# Designing a minibinder against a Sarcina receiver domain

An aromatic residue, the tyrosine that ends the target chain, marks the site studied here, alongside strands and loops that mix hydrophobic and charged side chains. The target is a cyclic-phosphate processing Receiver domain-containing protein from an unclassified Sarcina, possibly one domain of it.

Target sequence: MSLYIYIDDTRKPIFTDCIWAKDYEGAITAVENNAKDNHLIIDFDHDLGTEKTGYDLAKWLVANQYTGDFRVHSMYPVGHKNISDLLKQYGWREFY

Starting binder, 87 residues: MYGFIYDLFDEAAKKHGIKELKDEIKDFLKLKVDAYVELSKGRYGNGRLSLIMLKFIMQDIYNRFSEIDNIEEFLLDLYDRVAKRIQ

This is the structural model for those sequences.
């Protein structure tokens, strides 16, 4: 079963069949609670309003051997590239 | 092949009273649809717009145009209309 995790500290998801994670810790909690039973589709932002960013989350996912599909909705090109390059290197598929 | 989306856009926009920035929203939709169709020609795509891509497009429109009255209801309705035609 697929689970859509939408990560953004300010802008809400318009679809209600997802988990809204507003920061790094919220995203980690959502992943830890749901990854065993679900295929993850993670929709990243880079700036999460705190010291930790979407790239830090991507590093955490790789370090803990999670897999899934992803896309990056951030308008920050460097943040997008860093997340995308890292996750693709470790078997994640990017939705564009 | 996806020209019908823009007819559905006009129908939903009329229904939900979307008048402010309508042409800009439609142009942005065209840009996103074209981009996702092109990207779907990659390794695991088939050149077709998927339901999850459609959700991403609607979310991107919302994030850019969130100040417009009724925009959320319009985008959810547009999603439903298009989804019925592509699946």

All structures and outcomes here are computed, not measured. Each round mutates the parent, meaning the best binder so far, and is compared with it.

## Round 1: L39Q/E72W/L76V

Binder L39 in helix 2 rests on target Y96. In helix 4, E72 forms a salt bridge with target K12 and touches I14, while L76 contacts I14 and F15. Predicted binding is about unchanged, and the parent stays. Q39 hydrogen-bonds to the target backbone at E94 and Y96, W72 trades the salt bridge for contact with P13, and V76 loses F15. Gains and losses may cancel.

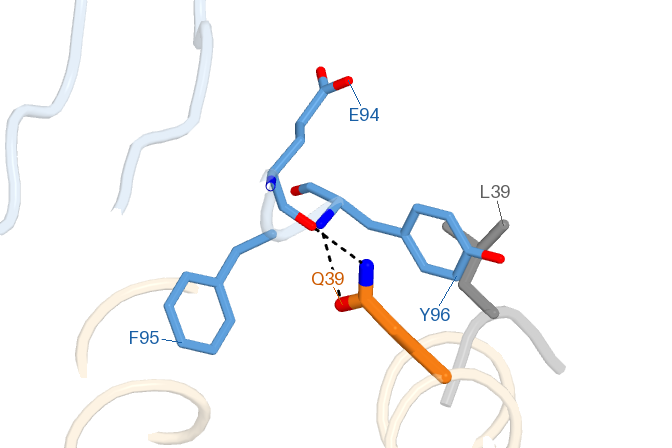
L39Q beside target E94, F95 and Y96, with the old side chain gray, the new one orange and target residues blue. In every panel, a dashed line is a polar contact in that particular model; the text counts only contacts that most of the models share.

## Round 2: Y79E

Binder Y79 in helix 4 lies against target F15. The mutant is a poorer predicted binder and is dropped. E79 still reaches F15, but a charged carboxylate probably suits that hydrophobic ring less than tyrosine does.

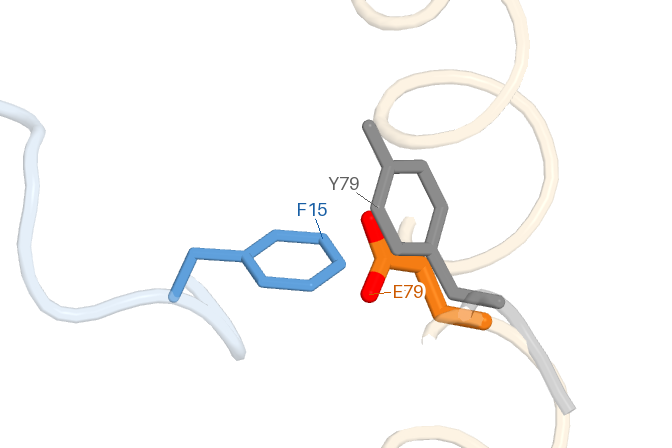
Y79E next to target F15.

## Round 3: F56Y/Y79N

Binder F56 in helix 3 sits among target Y4, R71 and F95, and Y79 meets F15. The predicted effect is negative, so neither mutation is kept. Y56 loses Y4, while N79 still touches F15. Both add polarity at largely hydrophobic contacts, and either could be responsible.

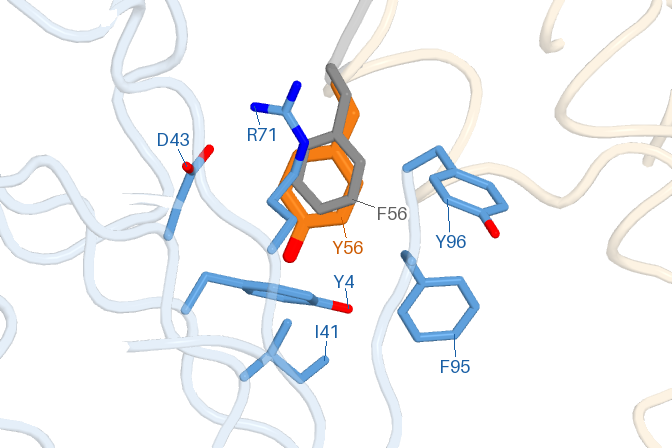
F56Y among target Y4, I41, D43, R71, F95 and Y96.

## Round 4: A35Y/L39N/E72D

Binder A35 in helix 2 has no lasting target contact, L39 touches target Y96, and E72 engages K12 and I14. This variant is predicted to bind better and becomes the parent.

Y35 lies against target Y96 and hydrogen-bonds to its backbone, a bond that binder Y36 gives up. N39 stays on Y96, and D72 keeps I14 without the salt bridge. The added aromatic contact is a plausible cause, but the mutations are not tested separately.

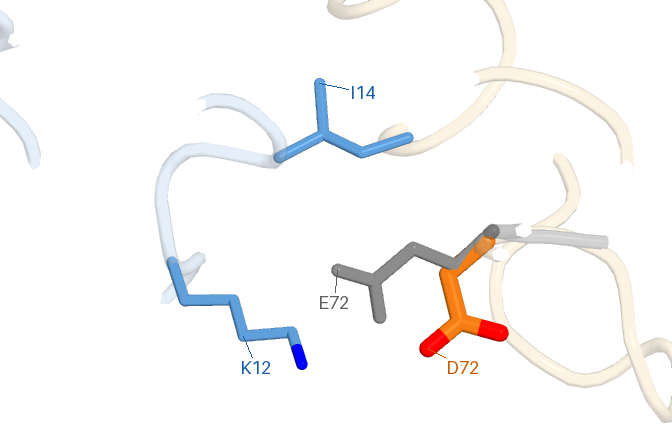
E72D near target K12 and I14.

## Round 5: A12L/G42K

Neither binder A12 in helix 1 nor G42 in helix 2 contacts the target consistently. Predicted binding is improved, and both mutations carry forward. L12 still makes no regular contact, and K42 only grazes target Y96. Binder N39 gains target F95 as Y36 loses F95 and Y96. These shifts do not clearly explain the gain, though replacing glycine might steady the helix.

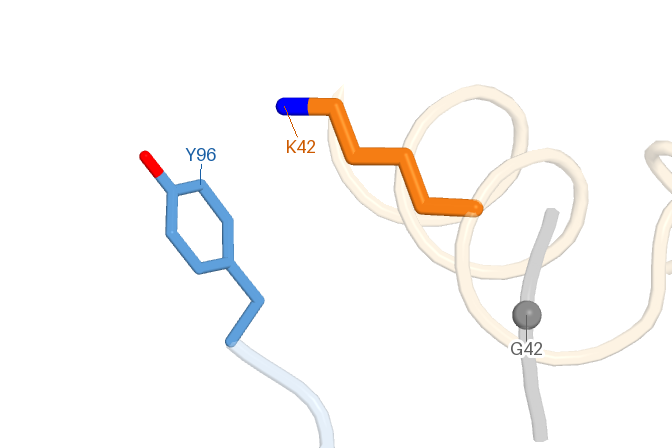
G42K near target Y96.

## Round 6: Y44D

Binder Y44 in helix 2 only brushes target R93 and F95. The mutation is predicted to stabilize the complex and joins the parent. D44 forms a salt bridge with R93, so a small acid apparently serves this arginine better than a loosely placed ring.

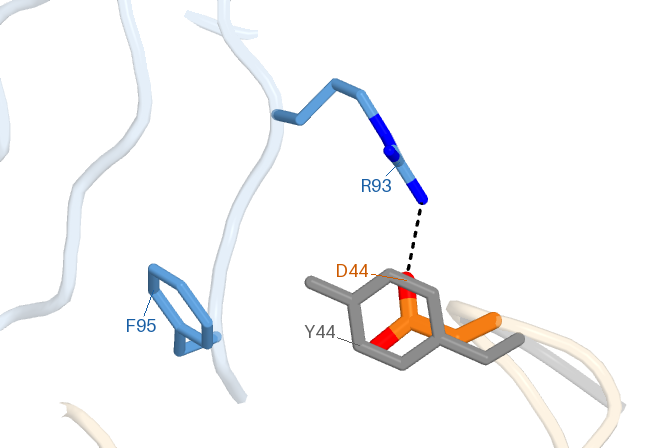
Y44D beside target R93 and F95.

## Round 7: L76V

Binder L76 spans target I14 and F15. Predicted binding is essentially the same, and leucine stays. The shorter V76 reaches only I14, while binder D72 gains a salt bridge with target K12. Either the F15 contact matters little here or the bridge compensates.

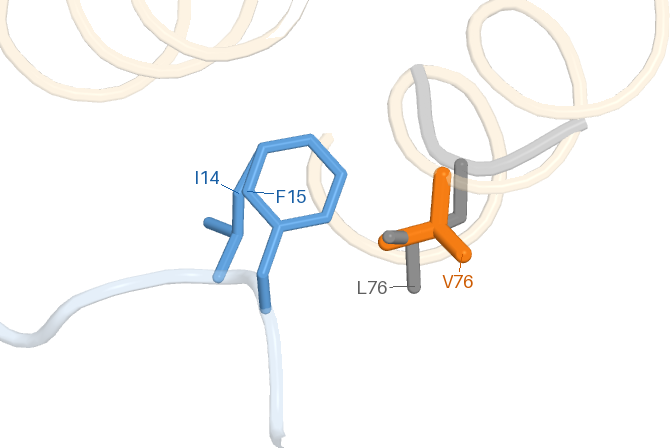
L76V next to target I14 and F15.

## Round 8: R64K

Binder R64 in helix 3 makes no persistent contact with the target. The predicted effect is neutral, and the parent stands. K64 also stays clear and keeps the positive charge, which likely leaves the interface undisturbed.

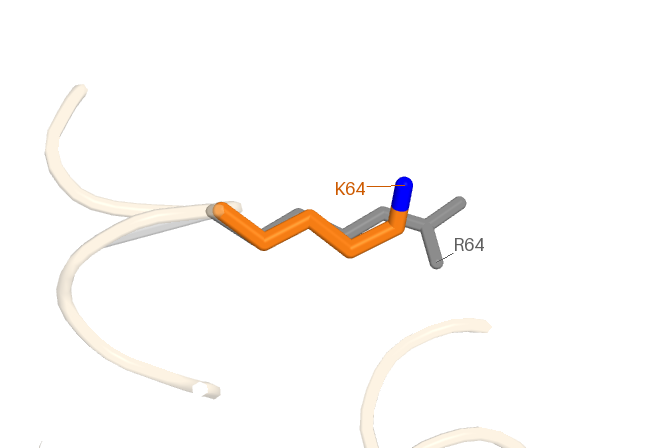
R64K, with no target residue close enough to draw.

## Round 9: K55L/Y62E/N63Y

In helix 3, binder K55 contacts target Y4 and F15 and pairs with D17. Y62 covers K12 and I14, and N63 hydrogen-bonds to Y6 and touches R11. The variant is predicted to bind far worse and is discarded.

L55 cannot form the salt bridge, E62 loses K12, and Y63 exchanges the Y6 bond for one to R11, also reaching target M75. Binder Q59 rearranges, losing its bond to the target K12 backbone. Disruption of this polar network probably matters, but no single mutation can be blamed.

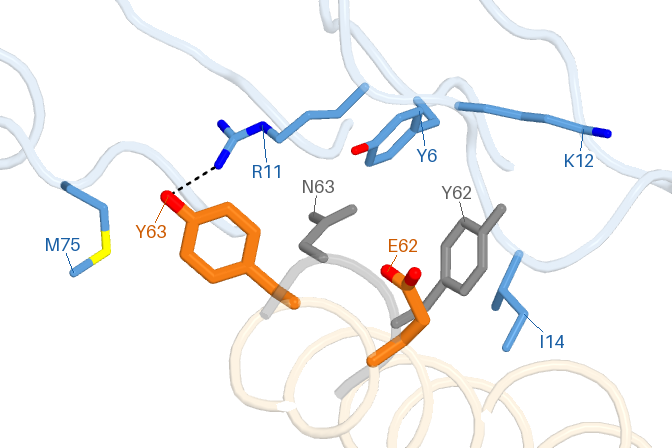
N63Y and Y62E near target Y6, R11, K12, I14 and M75.

## Round 10: N39H/R43K/D72K

Binder N39 touches target F95 and Y96, and D72 grazes I14. R43 in helix 2 forms a salt bridge with target D69, hydrogen-bonds to the R93 backbone and lies against R93 and F95. The predicted effect is strongly negative, and the parent is retained.

H39 keeps the same partners, but K43 loses all of arginine's and merely skims Y96. K72 contacts I14 and puts a positive charge where acids could pair with target K12. Both lysines are plausible contributors.

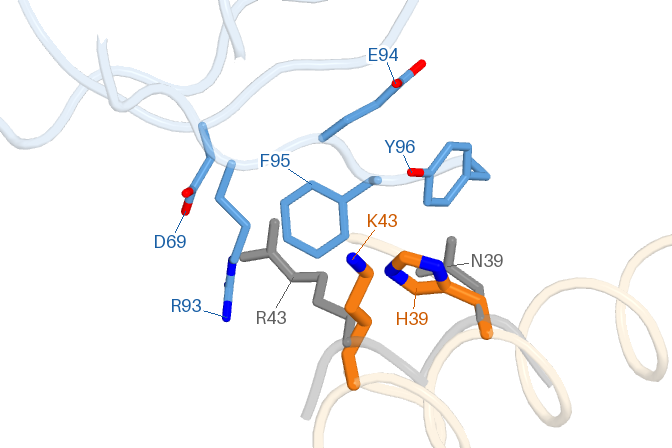
R43K and N39H beside target D69, R93, E94, F95 and Y96.

## Round 11: I52V

Binder I52 in helix 3 nestles against target Y4, I41 and F95. Predicted binding is reduced, so isoleucine stays. V52, one carbon smaller, no longer reaches Y4, suggesting that this hydrophobic patch needs filling.

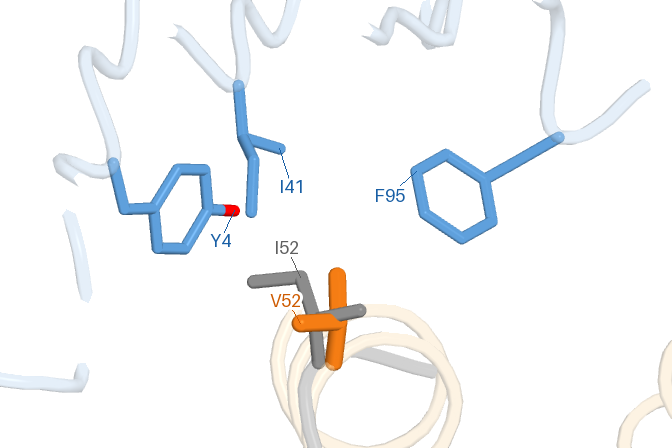
I52V against target Y4, I41 and F95.

## Round 12: K55E/F56E/D60E

Along helix 3, binder K55 and D60 form salt bridges with target D17 and R71 respectively, and F56 contacts Y4, R71 and F95. The variant is a far poorer predicted binder and is set aside. It has no reliable modelled placement, so its contacts are unknown. In the parent's arrangement, E55 would likely repel D17 and E56 would put charge into an aromatic patch.

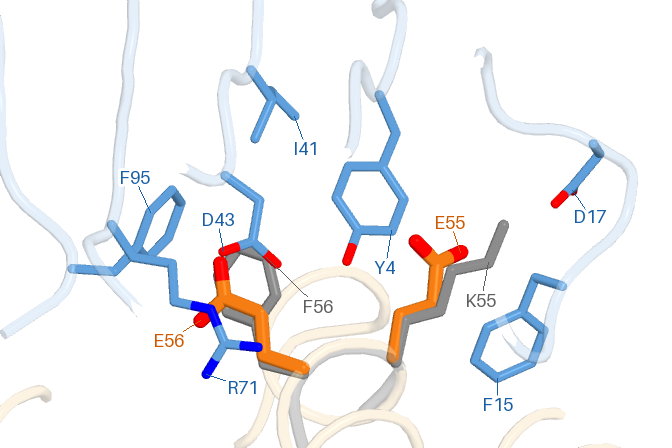
F56E and K55E laid onto the parent's pose, with target Y4, F15, D17, I41, D43, R71 and F95.

## Round 13: Y62F/N63S/Y79E

Binder Y62 lies on target K12 and I14, N63 bonds to Y6 and touches R11, and Y79 meets F15. Together the mutations are predicted to destabilize the complex, and none is kept. F62 adds contact with P13, S63 loses the hydrogen bond, and E79 remains on F15. Y79E is unfavorable alone in round 2, so it may account for much of the loss.

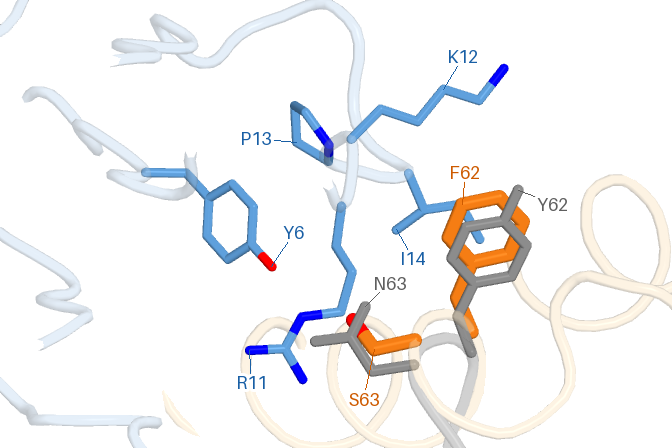
Y62F and N63S near target Y6, R11, K12, P13 and I14.

## Round 14: D60E

Binder D60 pairs with target R71. The mutant is predicted to bind worse and is not adopted. E60 keeps the salt bridge and also leans on R71, while binder N63 loses target R11. The contacts offer little explanation, though the longer side chain may fit less comfortably.

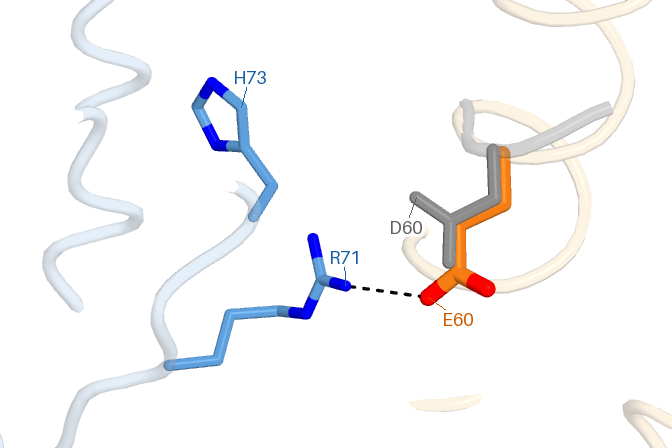
D60E beside target R71 and H73.

## Round 15: F56V

Binder F56 presents its ring to target Y4, R71 and F95. Predicted binding is greatly reduced, and phenylalanine stays. V56 touches the same residues, but helix 2 suffers: binder Y35 loses its bond to target Y96, R43 loses its bridge to D69, and K32 approaches the like-charged R71. The ring's bulk probably helps seat both helices.

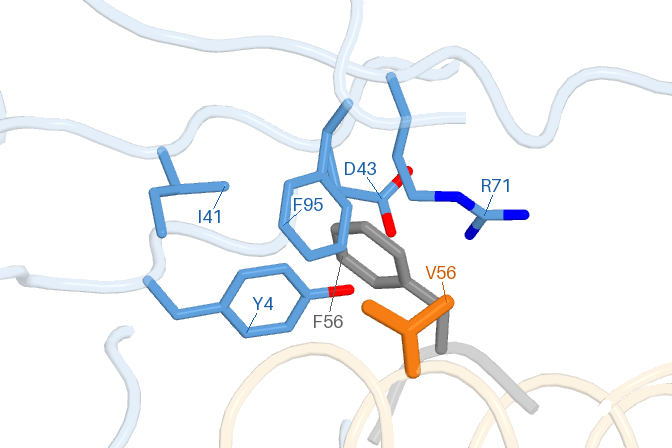
F56V among target Y4, I41, D43, R71 and F95.

## Round 16: R43K

Binder R43 links target D69, R93 and F95. The predicted effect is negative, and the parent is kept. K43 contacts only Y96, and neighboring binder D44 loses its salt bridge with target R93. Charge alone seems insufficient, probably because lysine lacks arginine's flat, multiply hydrogen-bonding tip. The larger loss in round 10 suggests that the other mutations there add to the cost.

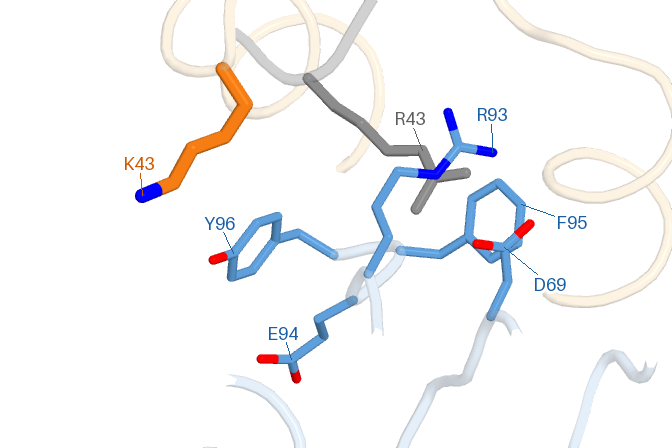
R43K beside target D69, R93, E94, F95 and Y96.

## The final design

The best design comes from round 6 and carries A12L/A35Y/L39N/G42K/Y44D/E72D. It is predicted to bind far better than the start, with a confidently modelled interface.

Final sequence: MYGFIYDLFDELAKKHGIKELKDEIKDFLKLKVDYYVENSKKRDGNGRLSLIMLKFIMQDIYNRFSEIDNIDEFLLDLYDRVAKRIQ

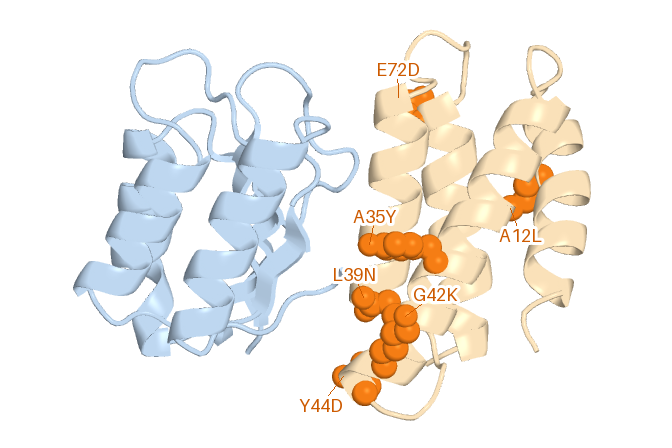
The final complex, with the target pale blue, the binder pale orange and side chains that differ from the start as orange spheres.

## What this target wants

The predictions favor ample hydrophobic side chains against the target's aromatic residues: binder F56 and I52 at target Y4 and F95, and binder Y79 at target F15. They also favor specific charge pairs, with binder R43, D44 and D60 meeting target D69, R93 and R71 respectively.

Support is less direct for binder Y35 on target Y96, K55 at target D17 and N63 at target Y6, since these change only in combinations. Binder Q59, never mutated, holds the backbone of the target's K12–I14 loop. Binder positions 64 and 76 tolerate the conservative changes tried.

The predictions argue against shrinking binder residue 52 or 56, placing an acid at 79, or loading helix 3 with glutamates. Even charge-preserving swaps at 43 and 60 are unfavorable, so shape appears to matter along with charge.